Reshaping a minibinder against Peptidase E

The binder covers a surface of Peptidase E, from Actinomycetota, that has two kinds of terrain. One is a helix presenting a leucine among polar side chains. The other is a group of loops containing glycines, histidines and several acidic residues. The binder itself is a helical protein of 72 residues. All structures here are computed, and every verdict on binding comes from a prediction about the interface, with nothing measured.

Target sequence: MIICIQGGAEFSEKCREMDAYFLSLVPDLEITIFPGASEHERSAALTSENAIGYFASLGRKARRIKDLTDAQVLVLPGGSPRLLLESLVPHRDFLAGLPAIWGASAGAMVLAANTYLPDRGEQVAGLGFIPGRVQPHASSQHLAARTPGVWALAEHDGIVASLAEMNGELELPQLLRQFRKA

Starting binder: DDEDRELIREALRHFEKGNYEKFDFIYAMANHSDSFPEAVQKLFKQIVDALDDHDFAKIVALLKELLEELSQ

The two are predicted to dock like this:
């Protein structure tokens, strides 16, 4: 499985190199957008339209999905990590079998072993595809702190990694490339 | 429209607490702002700059101005 985690401001010009690299590693399958971090349909529609236009500009067909069992190359835009995690947890085993998962902001947070919930001020168990915790929208202070076990990712920054399954067990992710503006 | 204004007010409440959860919604609105009047488009550019700087006080002030412009 190819995984991309990003710090936010997704689907923008500054992310194009990172997303082109990600797309070069994934199968030529449909890009499937699950906007489950969006609390309101207006927000879900807006972020999905943004994603569809963006991936089209990179030469890839994308569509919004409502049912996670329709996922192929799964794309998880930002919003509420709590709402997104509630939708994804029942499908964890299915998600582990996907060829690729891409997450930005809340979408990155839920892929980690620990997920911070800003609306509740607490950490909960995430999906566990990436070790530690993701701090999206990282400030210069977050980056300078180098907090152990925290992936601090500024806007437009991200990581592409590979996660292999051996004998029905997921292995630790191997970092393929890091994108960073500093 | 009324739904967009309500969602902006919800985002304001998050930004007043220093919560970044609604950043991506505002970035997405800005990306689709071409159909708005030029004054609103210029305001969205300032809002994006404030988001990039993580300047919550400025984000709040600019979104309040945006709500006034959209109430026309």
């Amino acid at each position: 499985m190819i995984i991309c985690i990003q710090g936010g401001a997704e689907f923008s010009e500054k992310c194009r190199e990172m997303d082109a690299y990600f797309l070069s590693l994934v199968p030529d399958l449909e890009i499937t957008i699950f906007p489950g971090a969006s609390e309101h349909e207006r927000s879900a529609a807006l972020t999905s339209e943004n994603a569809i236009g963006y991936f089209a500009s990179l030469g890839r067909k994308a569509r919004r999905i409502k049912d996670l069992t329709d996922a192929q190359v799964l794309v998880l835009p930002g919003g509420s990590p709590r709402l997104l995690l509630e939708s994804l947890v029942p499908h964890r085993d299915f998600l582990a079998g996907l060829p690729a998962i891409w997450g930005a902001s809340a979408g990155a947070m839920v892929l980690a072993a620990n997920t911070y919930l800003p609306d509740r001020g607490e950490q909960v168990a995430g999906l566990g595809f990436i070790p530690g915790r993701v701090q999206p929208h990282a400030s210069s202070q977050h980056l300078a702190a180098r907090t152990p076990g925290v992936w601090a990712l500024a806007e437009h920054d991200g990581i592409v990694a590979s996660l292999a399954e051996m004998n029905g067990e997921l292995e630790l992710p191997q970092l393929l490339r890091q994108f960073r503006k500093a | 429209d009324d739904e967009d204004r309500e969602l902006i007010r919800e985002a304001l409440r998050h930004f007043e607490k220093g919560n970044y959860e609604k950043f991506d919604f505002i970035y997405a609105m800005a990306n689709h702002s071409d159909s708005f009047p030029e004054a609103v488009q210029k305001l969205f550019k300032q809002i994006v700059d404030a988001l990039d700087d993580h300047d919550f006080a400025k984000i709040v002030a600019l979104l309040k101005e945006l709500l006034e412009e959209l109430s026309q």

In the starting model, the binder's first helix lies against target H40 and R42, its second runs from target H137 to L46 and N50, and a later loop reaches target E155. Each variant is built on the working design, the best so far, and compared with it. Mutations are always in the binder, and target residues are identified as such.

The first variant combines E3W and N19I and is predicted to bind worse. Binder E3 rests against target R42, while N19 only grazes target P118 and D119. The variant has no reliable placement, so its contacts are unknown, but trading an acid for a bulky ring beside arginine is a plausible cost. The starting design stays.

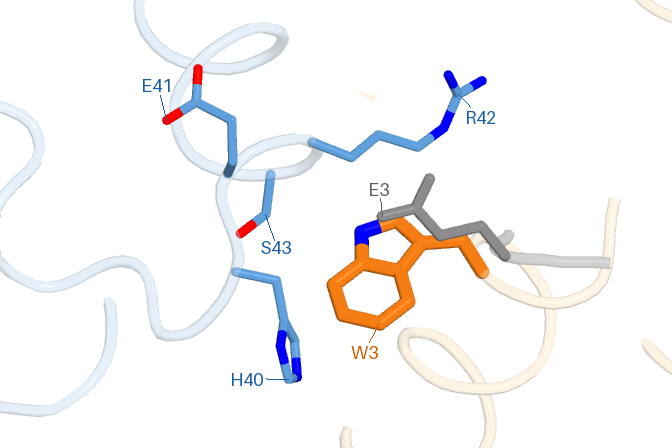
E3W near target H40 and R42, with the old side chain gray, the new one orange and target residues blue. Here and below, any dashes link polar atoms that lie close in one sampled model; only those that persist from model to model count as bonds in the text.

Introducing two tyrosines, M29Y and N31Y, is also predicted to weaken binding. Binder M29 touches target L46, and N31 hydrogen bonds to target N50. Two large rings may be hard to fit along this helix, although the new complex is too uncertain to show it.

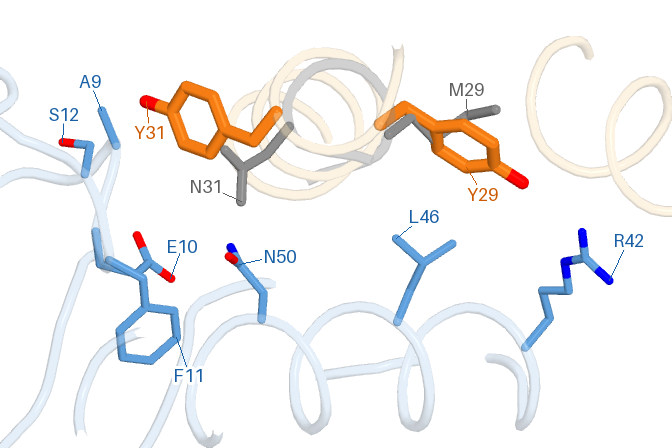
M29Y and N31Y, with target residues including L46 and N50.

E21K with D24A is strongly disfavored by the calculation. Binder E21 lies on target S80 and P81, and D24 hydrogen bonds to target S105, H137 and the backbone of A9. Both sit near target acids, so removing their negative charges might seem helpful. Alanine, however, cannot make those hydrogen bonds, and no dependable binding geometry emerges.

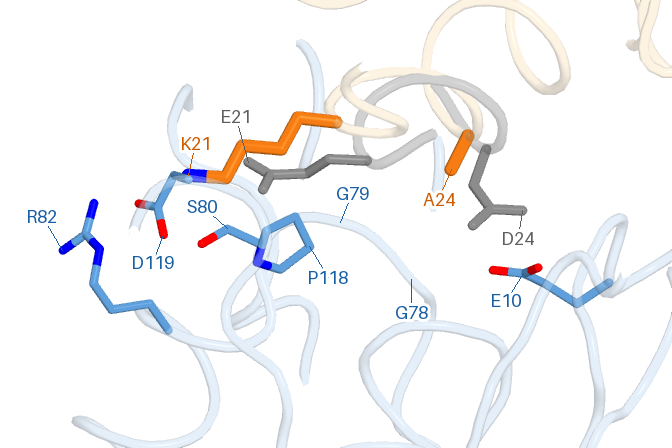
E21K and D24A laid onto the earlier pose, near target E10, S80 and D119.

The variant carrying H14A and I26M is predicted to bind better and becomes the working design. Neither position touches the target consistently, before or after. Elsewhere, binder Y20 leaves target H137 for M109 and P118. The effect may be indirect, perhaps through alanine's preference for helices or altered internal packing, but the contacts do not explain it.

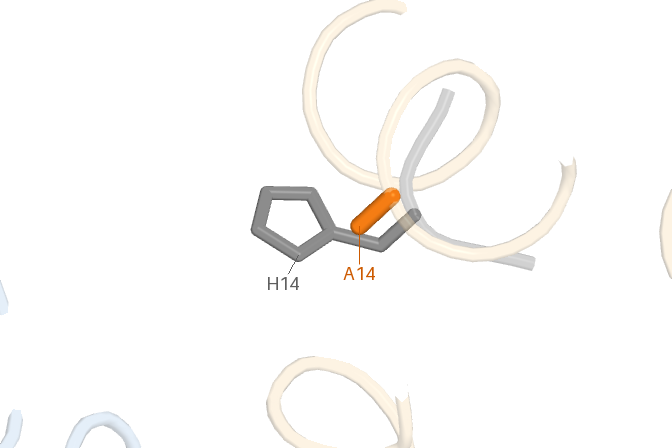
H14A, with no target residue near enough to draw.

Next come E10L and H54R, which greatly weaken predicted binding. Binder E10 hydrogen bonds to target H40, and H54 to target E155 and the backbone of H137. The variant cannot be placed with confidence. Leucine has no polar group to offer the histidine, and arginine may be too long for its site despite an attractive charge.

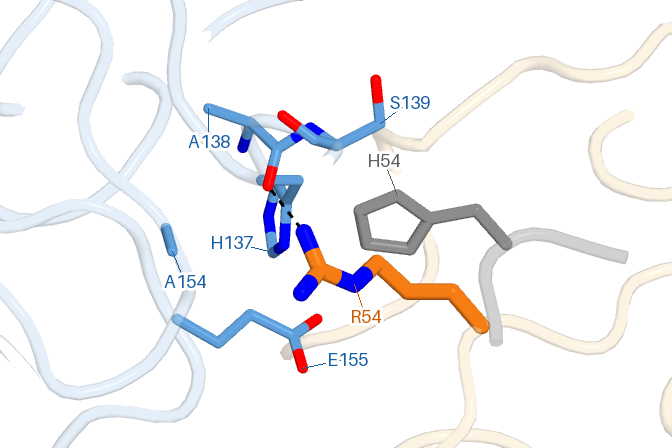
H54R beside target H137, S139 and E155.

Y20M and M29L together are favored by the calculation, and both are kept. Where the tyrosine lay on target M109, P118 and P136, the flexible methionine meets target H137. Position 29 just brushes target L46 in either form. Binder K22 also gains a salt bridge to target E39, which may help offset contacts lost by binder E21 and N31.

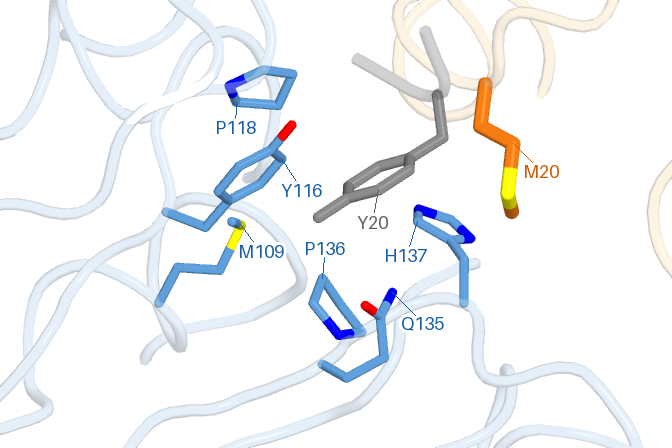
Y20M among target M109, P118, P136 and H137.

With Y27K and H32Q, the design is predicted to bind far worse. Binder Y27 had rested on target A9, H137 and E155, while H32 hydrogen bonded to target E49 and N50. The binder now sits differently, with K27 forming a salt bridge to target E155 and Q32 making no lasting contact. A new charge pair need not repay the packing given up for it.

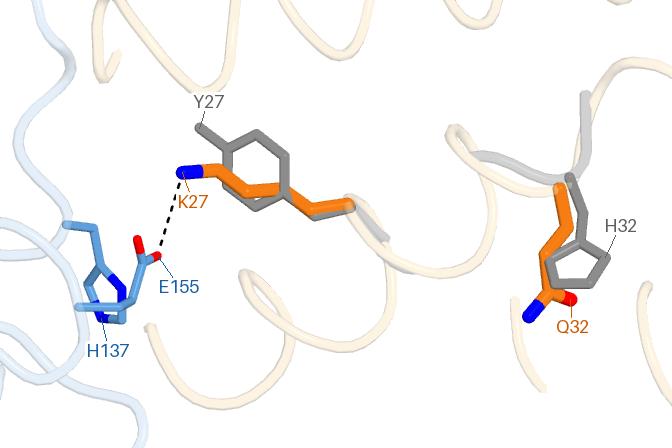
Y27K and H32Q with target H137 and E155, the old binder laid onto the new pose.

Pairing Y27K with H54N instead again brings a large predicted loss. Binder H54 had touched target H137 and S139 and hydrogen bonded to target E155, and no trustworthy pose shows what replaces this. Suspicion falls on the mutation shared with the previous variant, since lysine lacks tyrosine's broad, flat surface.

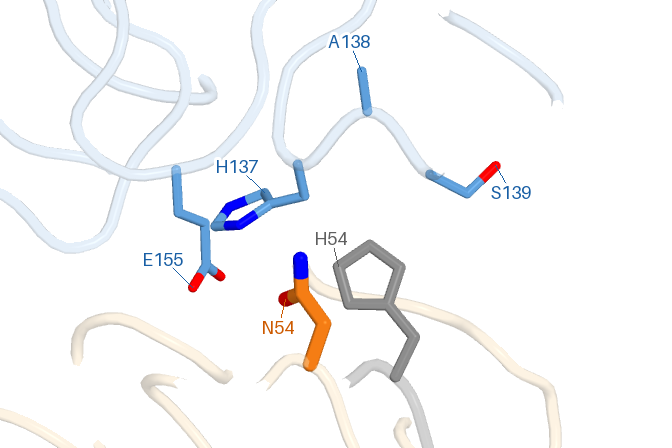
H54N near target H137, S139 and E155.

D24S with H54N is predicted to strengthen binding, and the pair enters the working design. Binder D24 had several hydrogen bonds but held a negative charge close to target E10. The neutral serine hydrogen bonds to that same glutamate and touches target G78, plausibly turning repulsion into attraction in a way alanine could not. Binder N54 bonds to the backbone of target H137, and E21 settles back onto target S80 and P81.

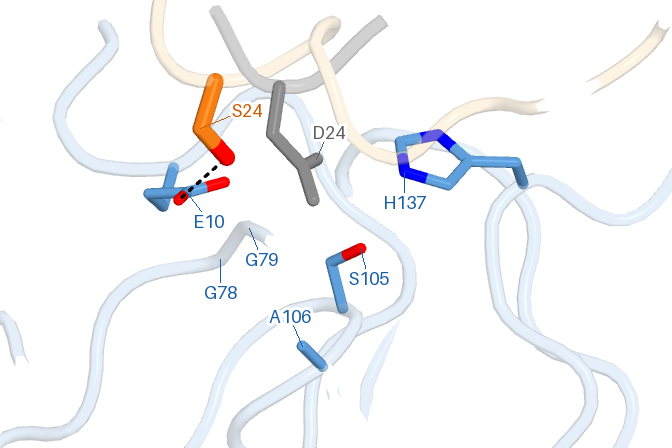
D24S among target E10, G78, S105 and H137.

On this new background, Y27K and H32Q are once more strongly disfavored by the calculation. Binder Y27 had packed against target A9 and S12, whereas lysine scarcely reaches the serine. Binder Q32 stays on target L46 and bonds to its backbone, but binder D52 loses a hydrogen bond to target H156. The missing ring again looks the likelier problem.

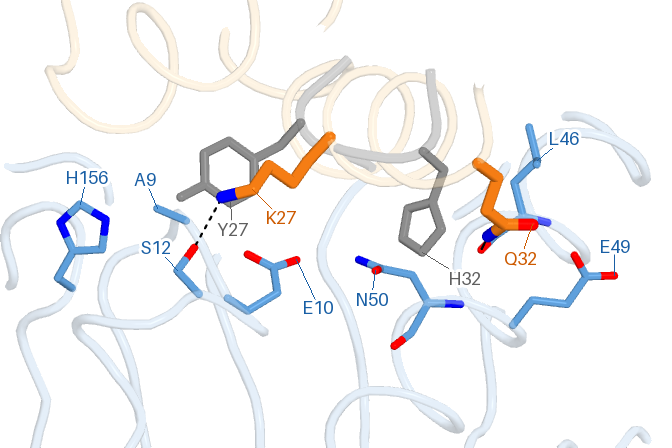
Y27K and H32Q with target A9, S12, L46 and N50.

E10A plus E21K is predicted to weaken binding sharply, and leaves the pose unresolved. Binder E10 sits near target E39, and binder E21 near target D119, so both mutations remove a like-charge pairing. Yet the first glutamate also bonds to target H40, and the second lies along target G79, S80 and P81. Those contacts may be worth more than the repulsion costs.

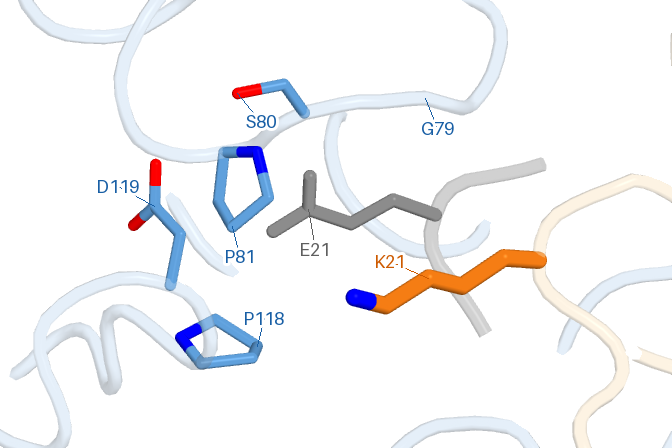
E21K beside target S80, P81 and D119.

The F23W and D52P variant is predicted to bind much worse. Tryptophan adds a hydrogen bond to target E155 but gives up phenylalanine's contact with target A9. Proline forfeits the aspartate's bond to target H156 and, lacking a backbone amide hydrogen, may disturb the binder's third helix. Either mutation could be responsible.

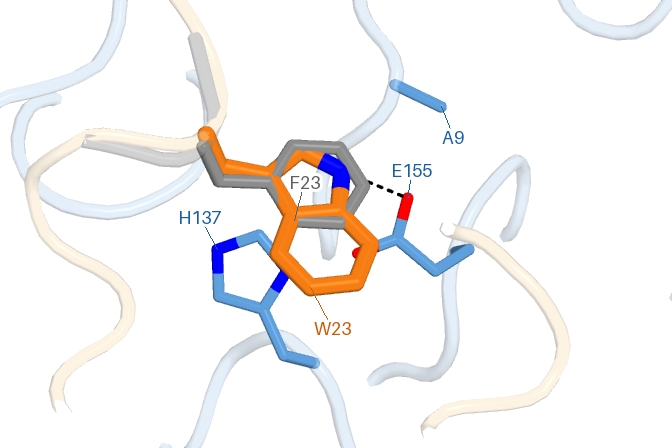
F23W near target A9, H137 and E155.

A large drop in predicted binding also follows E10Q with H32S. Binder E10 had bonded to target H40, and H32 had covered target L46 and N50. With no reliable model of the variant, we can only infer that glutamine is a poorer partner for the target histidine, that serine is too short, or both.

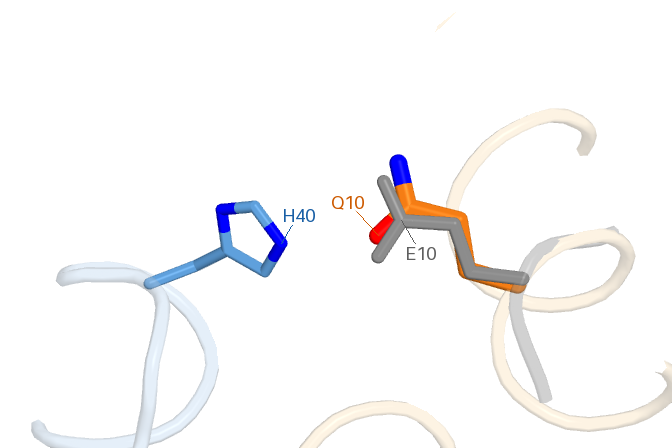
E10Q laid onto the earlier pose, beside target H40.

N19L and Y27I likewise fare far worse in the calculation, with no convincing placement. Binder N19 only skims target P118 and D119, while Y27 lies against target A9 and S12. Isoleucine is hydrophobic but short and branched, so it may be a poor substitute for the ring, though N19L could contribute too.

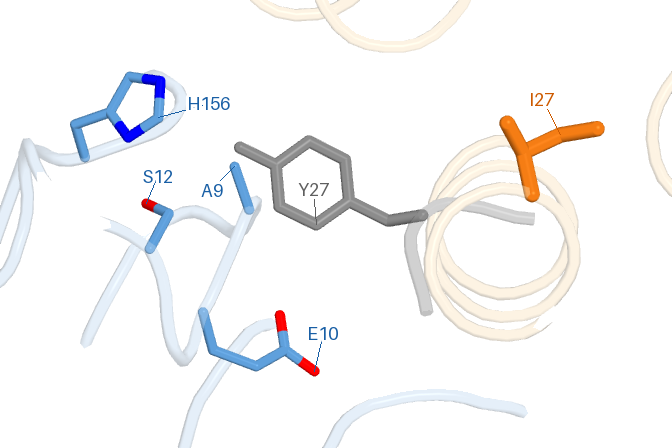
Y27I laid onto the earlier pose, near target A9, S12 and H156.

F23A with H32Q is predicted to bind better, and both are carried forward. Alanine retains only a light touch on target H137, shedding phenylalanine's contacts with target A9 and E155. Glutamine stays against target L46 and hydrogen bonds to target E49, while binder N31 and N54 gain bonds to target N50 and E155, respectively. Less bulk may let these polar groups settle. The result also suggests that Y27K was the main liability when paired with H32Q.

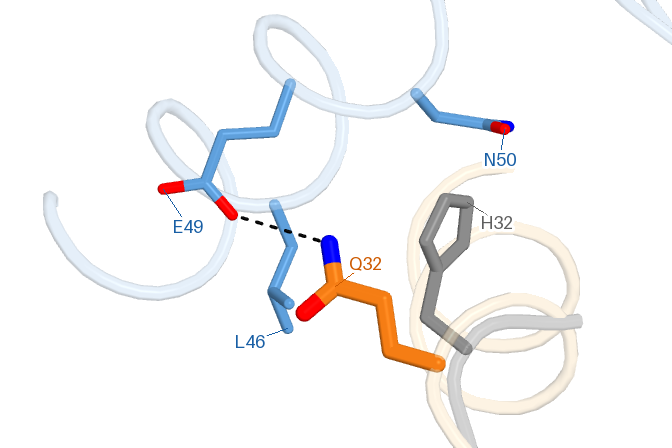
H32Q against target L46, E49 and N50.

Restoring two starting residues, through L29M and N54H, leaves predicted binding about the same, so the working design stands. Methionine touches target L46 more lightly than leucine does, and histidine makes the same hydrogen bonds as asparagine, to target E155 and the H137 backbone. This hints that D24S mattered more than H54N in their joint gain.

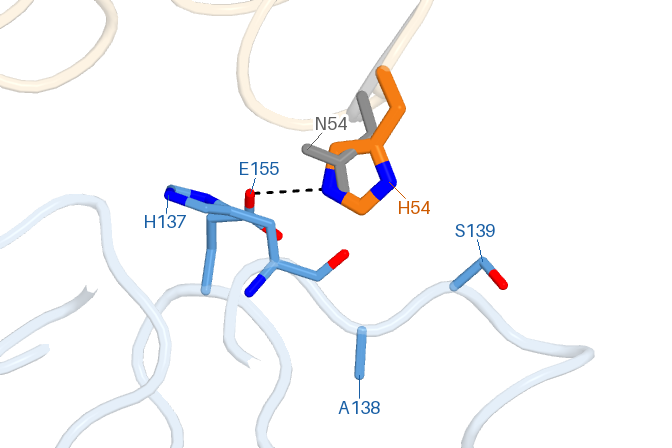
N54H beside target H137, S139 and E155.

D1M and M20T make no appreciable difference to the prediction and are not adopted. Position 1 has no stable target contact in either form, and threonine rests on target H137 just as methionine does. That contact apparently does not require a long side chain.

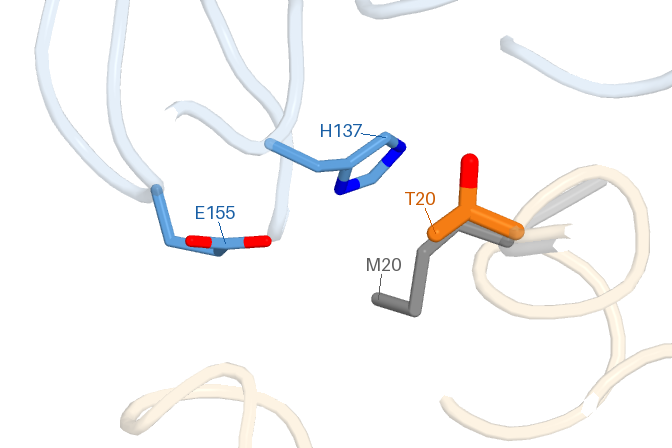
M20T near target H137 and E155.

The combination of E21L and N54Y is predicted to weaken binding greatly. Leucine touches target S80 and P118 but loses the glutamate's contacts with target G79 and P81. Tyrosine keeps the bond to the backbone of target H137 but not the one to target E155. Both sites may be better served by more polar side chains.

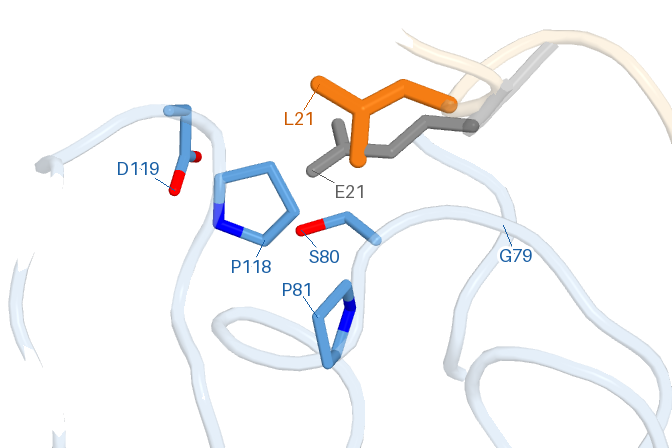
E21L among target G79, S80, P81 and P118.

The best design overall therefore carries H14A, Y20M, F23A, D24S, I26M, M29L, H32Q and H54N. It is predicted to bind far better than the start, and its interface is modelled with confidence.

Final binder: DDEDRELIREALRAFEKGNMEKASFMYALANQSDSFPEAVQKLFKQIVDALDDNDFAKIVALLKELLEELSQ

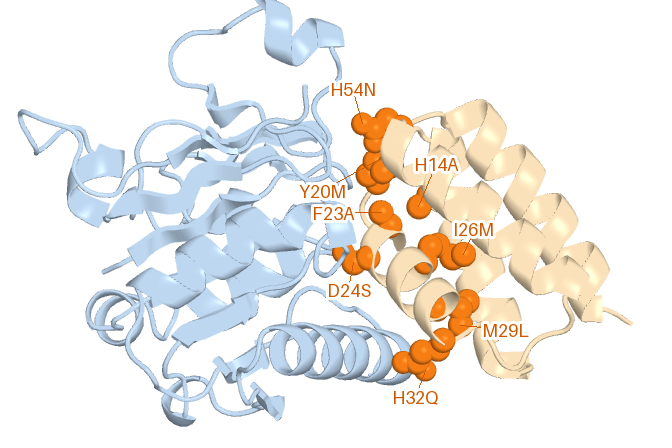
The final complex, with the target pale blue, the binder pale orange and side chains that differ from the start as orange spheres.

What does this target want from a binder? Because mutations came in pairs, preferences at single positions remain inferences. Along the target helix, the predictions favor hydrophobic binder residues F25, A28 and L29 around target L46, bordered by the amides N31 and Q32, which bond to target N50 and E49. Nearby, binder D4 and K22 form salt bridges with target R42 and E39, and binder E10 bonds to target H40.

Among the target loops, the predictions favor a small hydroxyl side chain at binder position 24 facing target E10, tyrosine at 27 against target A9, and glutamate at 21 along target G79 to P81. Position 54 accepts asparagine or histidine to link target H137 and E155, position 20 takes methionine or threonine, and position 23 can be as small as alanine. The calculation disfavors variants that replace binder Y27, E10 or E21, add large aromatic rings at the interface, or put proline in the third helix. Above all, a nearby like charge is not sufficient reason to remove a residue, since the favored replacement of an acid is one that still offers the target a hydrogen bond.